Nanobody design against a DUF4258 domain-containing protein from Aquificae

The site on this target poses a mixed chemical problem. A largely hydrophobic strand with exposed backbone groups runs into an acidic loop, and a nearby helix presents leucine and lysine side chains. A binder has to cover the nonpolar surface while accommodating the polar groups and charges around it. All structures and effects described here come from a structure prediction model rather than measurement, and may not reflect real binding.

Target sequence: MSYNSCELSNHFWLKWEERKKFMLKKGITPETIKKFALNPDIVLPDDVYPSRAWHIKRISGRCLKIVVEPSGDKLIVITAYFDRTLKRKGLCG

Starting nanobody (VHH) sequence: DVQLQASGGGSVQAGGSLRLSCVASQNIFSILSMGWYRQVPGSQRERVALIAGSFIDYAGSVEGRFTISRDNAKNSIYLQMNNLKPEDSAVYYCRAVSYGSYWGQGTQVTVSS

Numbering is sequential along each chain, with no antibody scheme applied. Every substitution is in the binder, and each variant is compared with the parent sequence, meaning the best design up to that step. At the start, the binder's Ser33 hydrogen bonds to the backbone of target Val43, while its Leu50 and Val97 rest on target Pro45. Its Tyr37, Arg47 and Arg95 engage target Asp47, and its Phe55 and Asp57 meet target Lys89.

Step 1. F55W replaces a CDR2 phenylalanine that lies against target Lys89 and Leu91. The change is predicted to help binding, and the variant becomes the parent sequence. Trp55 keeps those contacts, reaches target Leu44 and hydrogen bonds to the Lys89 backbone, while binder Ala52 now touches target Ile42. The indole probably suits this spot because it offers both a broader nonpolar face and an NH donor, which phenylalanine lacks.

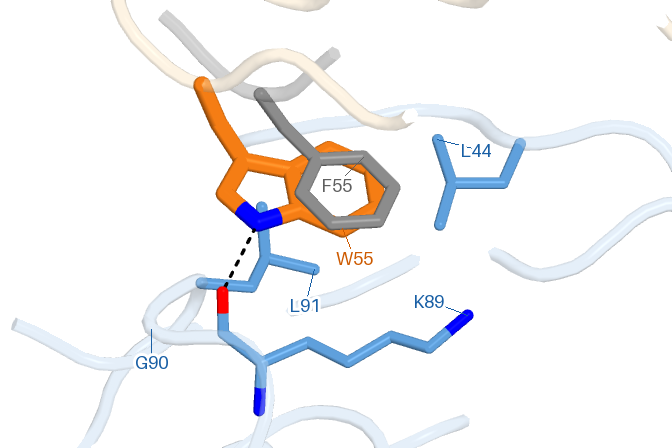
F55W beside target Leu44, Lys89 and Leu91, with the old side chain in gray, the new one in orange and target residues in blue. Here and below, any dashes link polar atoms that lie close in one sampled model; only those that persist from model to model count as bonds in the text.

Step 2. Y99A removes a CDR3 ring that touches target Met1, Ser2, Tyr3, Pro40 and His55, at a position whose backbone hydrogen bonds to Tyr3. The binder's predicted hold on the target is about the same, and the parent sequence stays. Ala99 touches only target Tyr3 and Pro70. The tyrosine's contacts, largely with the target's N-terminus, appear to contribute little.

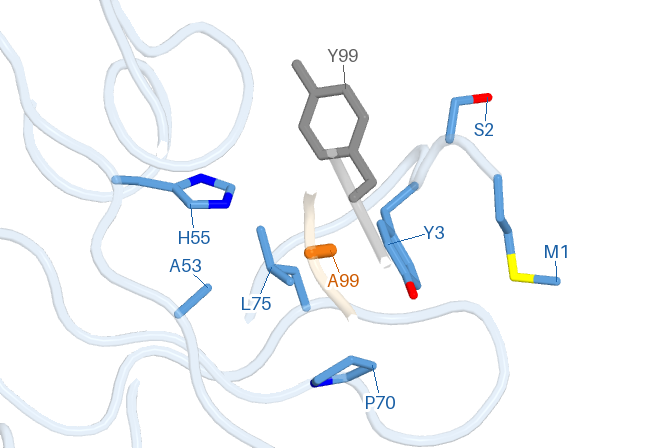
Y99A near target Met1, Ser2, Tyr3, His55 and Pro70.

Step 3. S101K changes a CDR3 serine that has no stable contact with the target. Judged against the parent sequence, the variant's modelled hold is firmer, and Lys101 is carried forward. The lysine makes no lasting contact either, although binder Val97 gains target Leu44 and binder Tyr99 loses target Ser2. The contacts do not clearly explain the gain; attraction to the acidic loop or a small shift of CDR3 is possible.

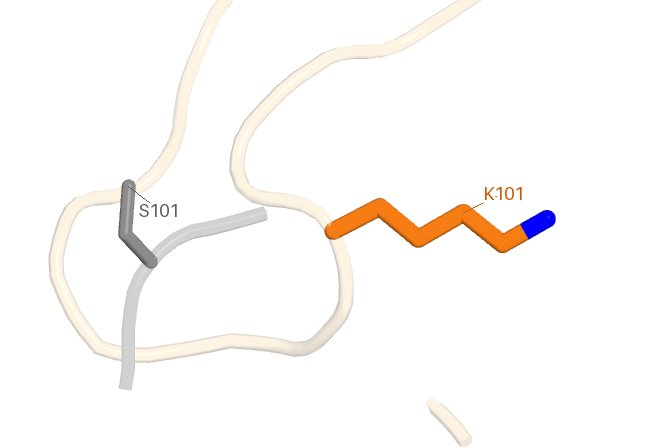
S101K with the old binder laid onto the new pose, and no target residue close enough to draw.

Step 4. W55F reverts the CDR2 tryptophan, which now covers target Leu44, Leu86, Lys89 and Leu91 and hydrogen bonds to the Lys89 backbone. The substitution is predicted to be detrimental and is not kept. Phe55 retains only Lys89 and Leu91. This mirrors step 1 and supports the inference that the indole's reach and hydrogen bond are useful.

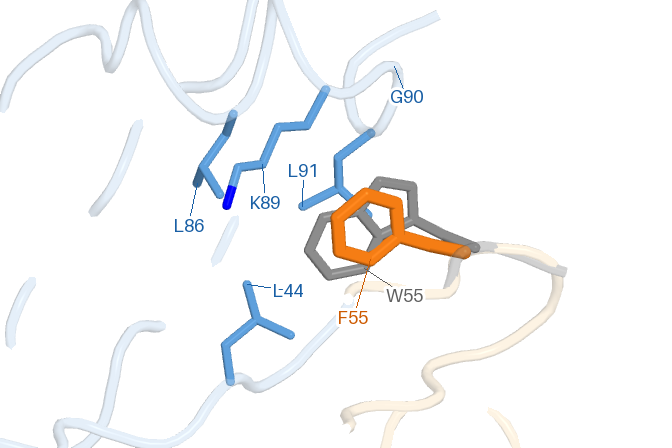
W55F among target Leu44, Leu86, Lys89 and Leu91.

Step 5. L50W enlarges a CDR2 leucine that sits against target Pro45. The variant has far lower predicted affinity than the parent sequence and is discarded. Trp50 still touches Pro45, but binder Ile31 loses its backbone hydrogen bond with target Val43, and binder Val97 loses target Leu44. The bulky ring probably props the binder away from the strand.

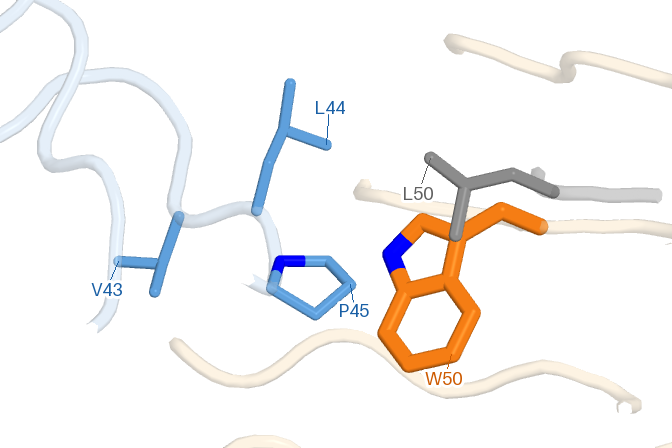
L50W beside target Val43, Leu44 and Pro45.

Step 6. I31L+W55F pairs a CDR1 substitution with the CDR2 reversion. Ile31 touches target Asp41 and forms a backbone hydrogen bond with target Val43, while Trp55 spans target Leu44, Leu86, Lys89 and Leu91. The change is expected to hurt binding, so the parent sequence stands. Leu31 keeps Asp41 but loses the bond to Val43, and Phe55 gives up Leu86 and the hydrogen bond to Lys89. Since W55F is unfavorable by itself, the effect of I31L remains unclear.

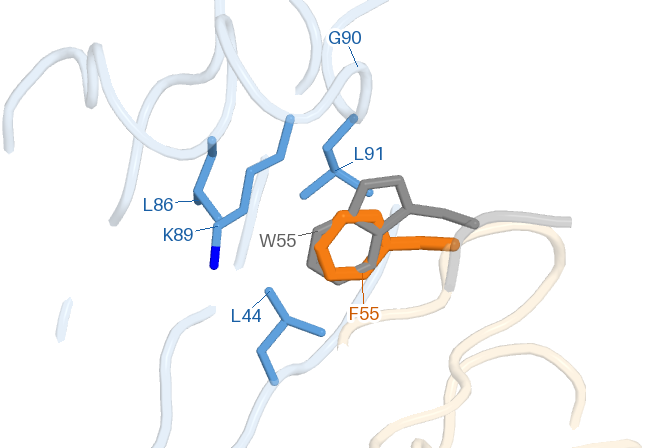
The W55F substitution of step 6, with target Leu44, Leu86, Lys89 and Leu91.

Step 7. W55F+S98R replaces the same tryptophan, in its niche by target Lys89, along with a CDR3 serine that only grazes target Met1. With this pair, the computed hold on the target loosens, and neither substitution is kept. Arg98 lies against Met1, while Phe55 touches only target Lys89 and Leu91. Losing the indole could account for the result, and the added contact at the N-terminus evidently does not make up for it.

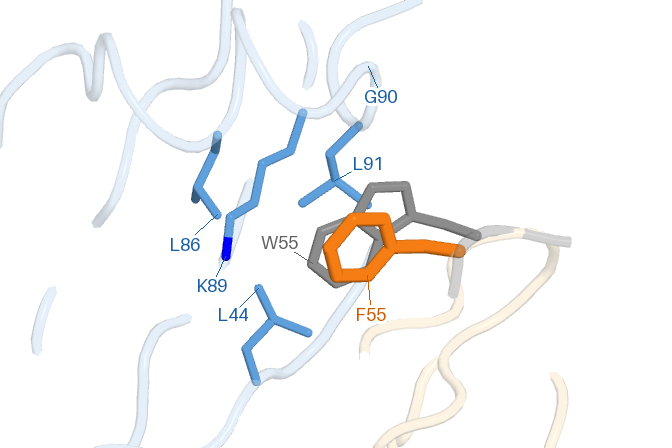
The W55F substitution of step 7, with target Leu44, Leu86, Lys89 and Leu91.

Step 8. D57W replaces a CDR2 aspartate that lies alongside target Lys89 and forms a salt bridge with it. Against the parent sequence, the variant's predicted hold is far looser, and it is dropped. The model cannot place this binder reliably, so its contacts are unknown. Removing the lysine's charge partner and adding a large ring next to Trp55 are both plausible causes.

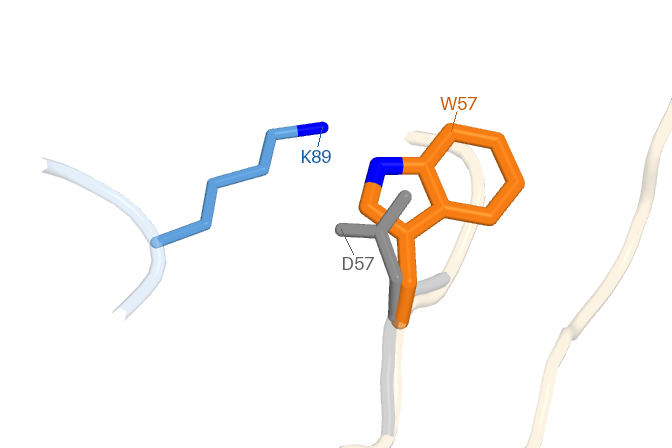
D57W near target Lys89, with the variant laid onto the earlier design's pose.

Step 9. V97I adds a carbon to a CDR3 valine that nestles against target Val43, Leu44 and Pro45. The substitution is modelled as detrimental to binding, and Val97 stays. Ile97 touches only Pro45, and binder Tyr37 no longer presses against target Asp47. A larger side chain making less contact suggests a space that valine already fills.

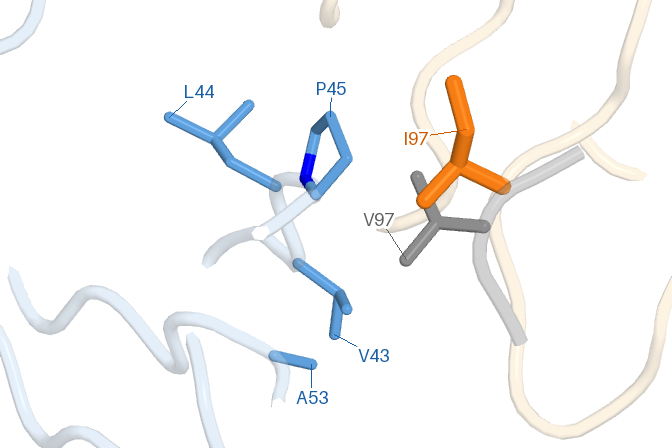
V97I beside target Val43, Leu44, Pro45 and Ala53.

Step 10. L50Y puts a phenol ring in place of the CDR2 leucine on target Pro45. Predicted affinity is far lower than for the parent sequence, which is retained. No dependable pose emerges. Taken with L50W, the result suggests too little room here for a large aromatic side chain, even though such rings often stack well on proline.

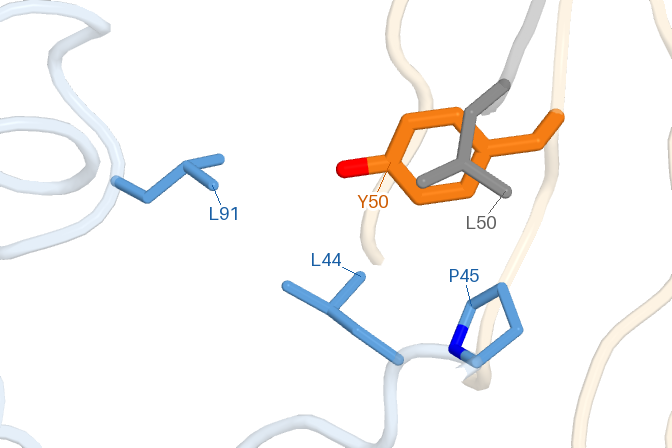
L50Y near target Leu44, Pro45 and Leu91.

Step 11. S33D changes a CDR1 serine that hydrogen bonds to the backbone of target Val43 through both its own backbone and its hydroxyl. The change is predicted to hurt binding severely and is not adopted. The variant's placement is too uncertain to read contacts from. A likely reason is that aspartate pushes a larger, charged group against backbone and nonpolar side chains, where it would shed water without finding a countercharge.

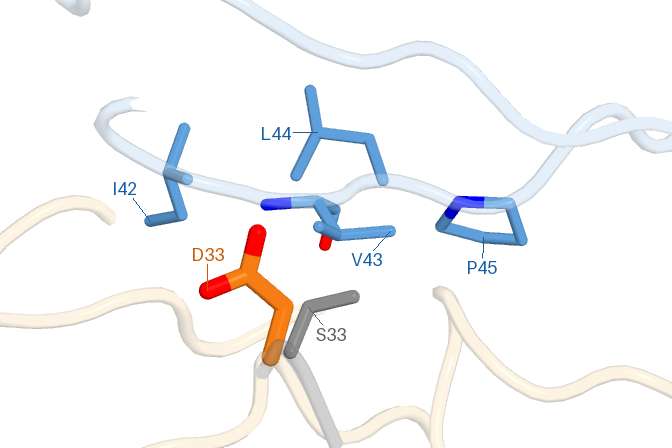
S33D by target Ile42, Val43, Leu44 and Pro45, with the variant laid onto the earlier design's pose.

Step 12. I31Q makes a CDR1 position polar, replacing the isoleucine that touches target Asp41 and shares a backbone hydrogen bond with target Val43. The expected hold on the target tightens, and this variant becomes the parent sequence. Gln31 keeps the backbone bond but leaves Asp41. Binder Tyr99 gains target Arg52, while target Asp47 loses its packing with binder Tyr37 and its salt bridge with binder Arg95. These shifts offer no clear explanation, though glutamine may suit the polar edge of the site better than isoleucine.

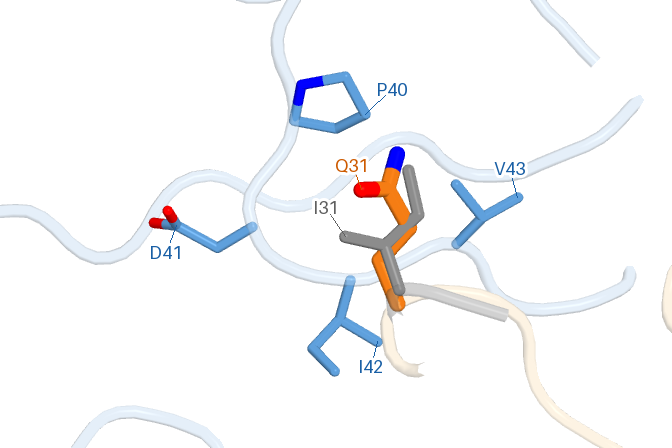
I31Q beside target Pro40, Asp41, Ile42 and Val43.

Step 13. V97L lengthens the CDR3 valine that contacts target Val43, Leu44 and Pro45. Compared with the parent sequence, the variant's modelled hold is looser, and it is set aside. Leu97 has no persistent contact with the target. As with isoleucine, the extra bulk seems to prevent a close fit against the strand.

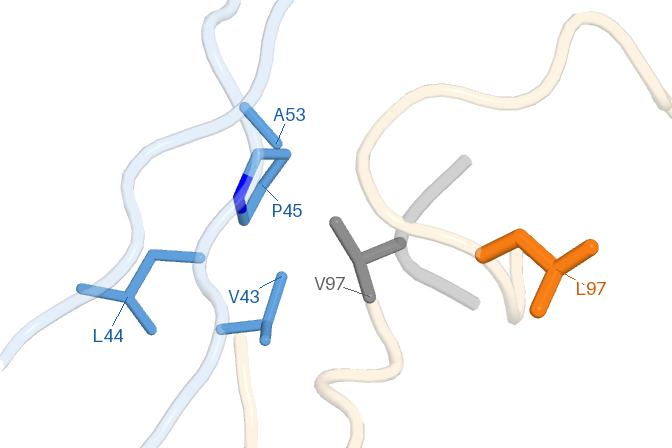
V97L near target Val43, Leu44, Pro45 and Ala53.

Step 14. S33A+Y99N trims side chains in CDR1 and CDR3. Ser33 has its hydrogen bonds to target Val43 and touches target Leu44. Tyr99 now contacts target Tyr3, Ser51, Arg52, Ala53 and Pro70, with hydrogen bonds to the target's Ser51 backbone and His55. The pair is predicted to be beneficial, and both substitutions enter the parent sequence. Ala33 keeps the backbone bond and the Leu44 contact, whereas Asn99 makes no stable contact. Binder Gln31 gains target Ile42, and binder Tyr37 again rests against target Asp47. A methyl group may suit the hydrophobic strand, and the tyrosine again looks dispensable, but neither substitution can be credited alone.

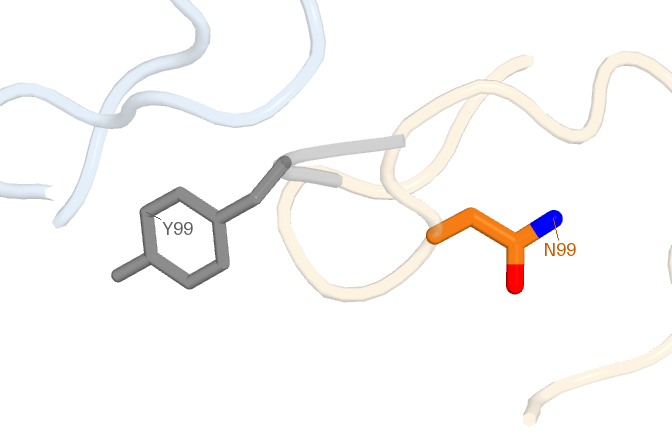
Y99N with the old binder laid onto the new pose, and no target residue close enough to draw.

Step 15. W55F+R95V replaces the CDR2 tryptophan on target Leu44, Lys89 and Leu91, together with the CDR3 arginine that once more forms a salt bridge with target Asp47. The variant's computed affinity is far lower, and the parent sequence is unchanged. Phe55 keeps the packing but lacks the hydrogen bond to Lys89, and Val95 makes no steady contact. Binder Arg47 gains a hydrogen bond to the backbone of target Pro45, while binder Val97 loses target Val43 and Leu44. The drop exceeds that for W55F in step 4, hinting that valine is too short at position 95, though the background also differs.

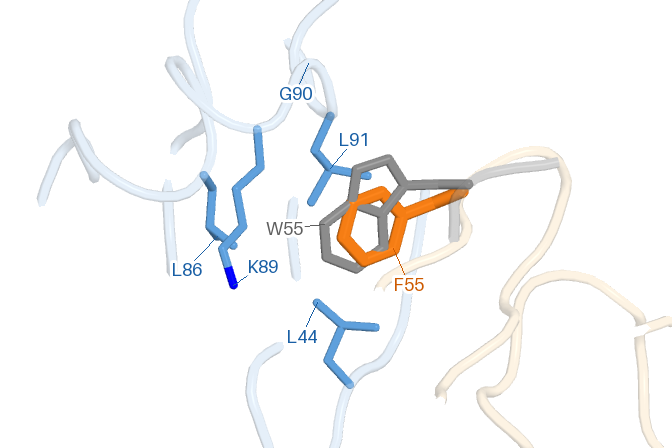
The W55F substitution of step 15, with target Leu44, Leu86, Lys89 and Leu91.

Step 16. V97L is repeated in the parent sequence containing Ala33 and Asn99, where Val97 still touches target Val43, Leu44 and Pro45. The change is predicted to hurt binding greatly and is not kept. This time the model finds no reliable arrangement of the complex. The result agrees with steps 9 and 13 in pointing to a tight size limit.

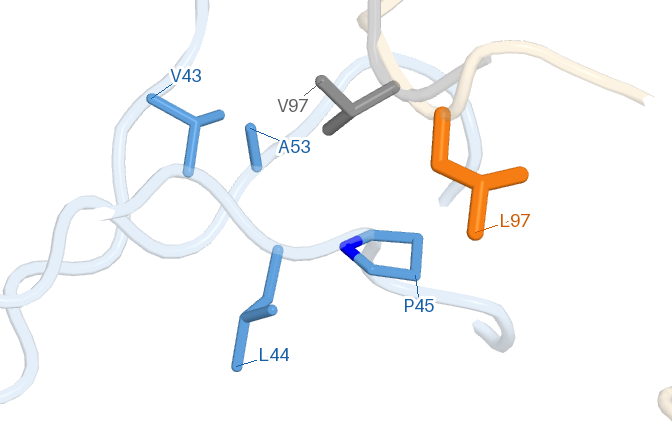
The V97L substitution of step 16, near target Val43, Leu44, Pro45 and Ala53.

Step 17. D57Q+R95H replaces the CDR2 aspartate paired with target Lys89 and the CDR3 arginine paired with target Asp47. With these substitutions, the modelled hold loosens sharply, and the parent sequence stays. The pose is too doubtful to interpret. Glutamine is neutral and histidine mostly so, making lost charge pairing a plausible cause, but their separate effects are unknown.

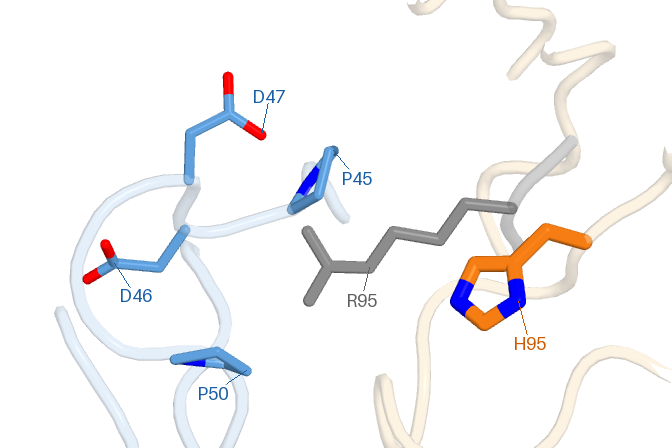
R95H near target Pro45, Asp46, Asp47 and Pro50.

Step 18. F29S+R95L replaces a CDR1 phenylalanine with no regular target contact and the CDR3 arginine that bridges to target Asp47. Judged against the parent sequence, the predicted hold is firmer, and both substitutions are kept. Ser29 stays clear of the target, while Leu95 settles against target Pro45. Binder Lys101 now touches Pro45 and hydrogen bonds to the backbone of target Asp46, and binder Trp55 regains target Leu86, although binder Val97 loses target Val43 and Leu44. Leucine may supply packing that valine could not reach, with binder Arg47 still pairing with Asp47. The Arg95 salt bridge thus appears replaceable, but the gain cannot be divided between the two substitutions.

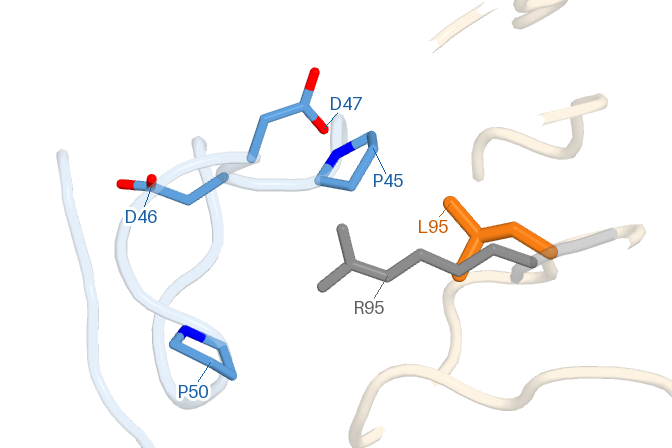
R95L beside target Pro45, Asp46, Asp47 and Pro50.

The best design overall is the step 18 variant, F29S+I31Q+S33A+F55W+R95L+Y99N+S101K. It is predicted to bind far better than the starting nanobody, and its interface is modelled with confidence.

Final sequence: DVQLQASGGGSVQAGGSLRLSCVASQNISSQLAMGWYRQVPGSQRERVALIAGSWIDYAGSVEGRFTISRDNAKNSIYLQMNNLKPEDSAVYYCLAVSNGKYWGQGTQVTVSS

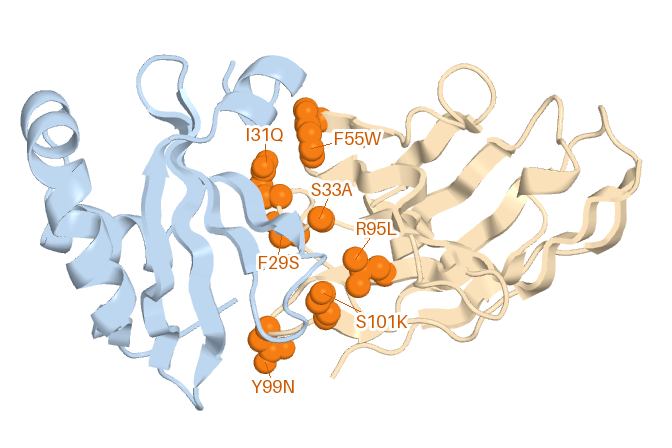
The whole final complex, with the target in pale blue, the binder in pale orange and side chains that differ from the start as orange spheres.

The predictions favor a binder that lies close along the target strand from Ile42 to Pro45. In CDR1, Gln31 and Ala33 make backbone hydrogen bonds with target Val43, and Leu32 rests against it. Position 33 does well with a small, uncharged side chain, and position 31 favors glutamine over isoleucine. Target Pro45 calls for aliphatic side chains of the right size, supplied by binder Leu50, Leu95 and Val97.

Around this core, the predictions favor tryptophan at binder position 55, covering target Leu44, Leu86 and Leu91 and hydrogen bonding to the Lys89 backbone, with binder Asp57 pairing with that lysine's charge. At the acidic loop, binder Lys101 reaches the backbone of target Asp46. Framework Tyr37 and Arg47 engage target Asp47, though neither is tested by substitution. Binder positions 29 and 99 do not appear to need aromatic rings.

The predictions argue against large aromatics at binder position 50, aspartate at 33, anything larger than valine at 97 and phenylalanine at 55. Replacing Asp57 also fares poorly in both variants tried, and valine and histidine at 95 appear only in unfavorable pairs. Overall, the models favor a close fit at the strand over added bulk or extra contact with the target's N-terminus.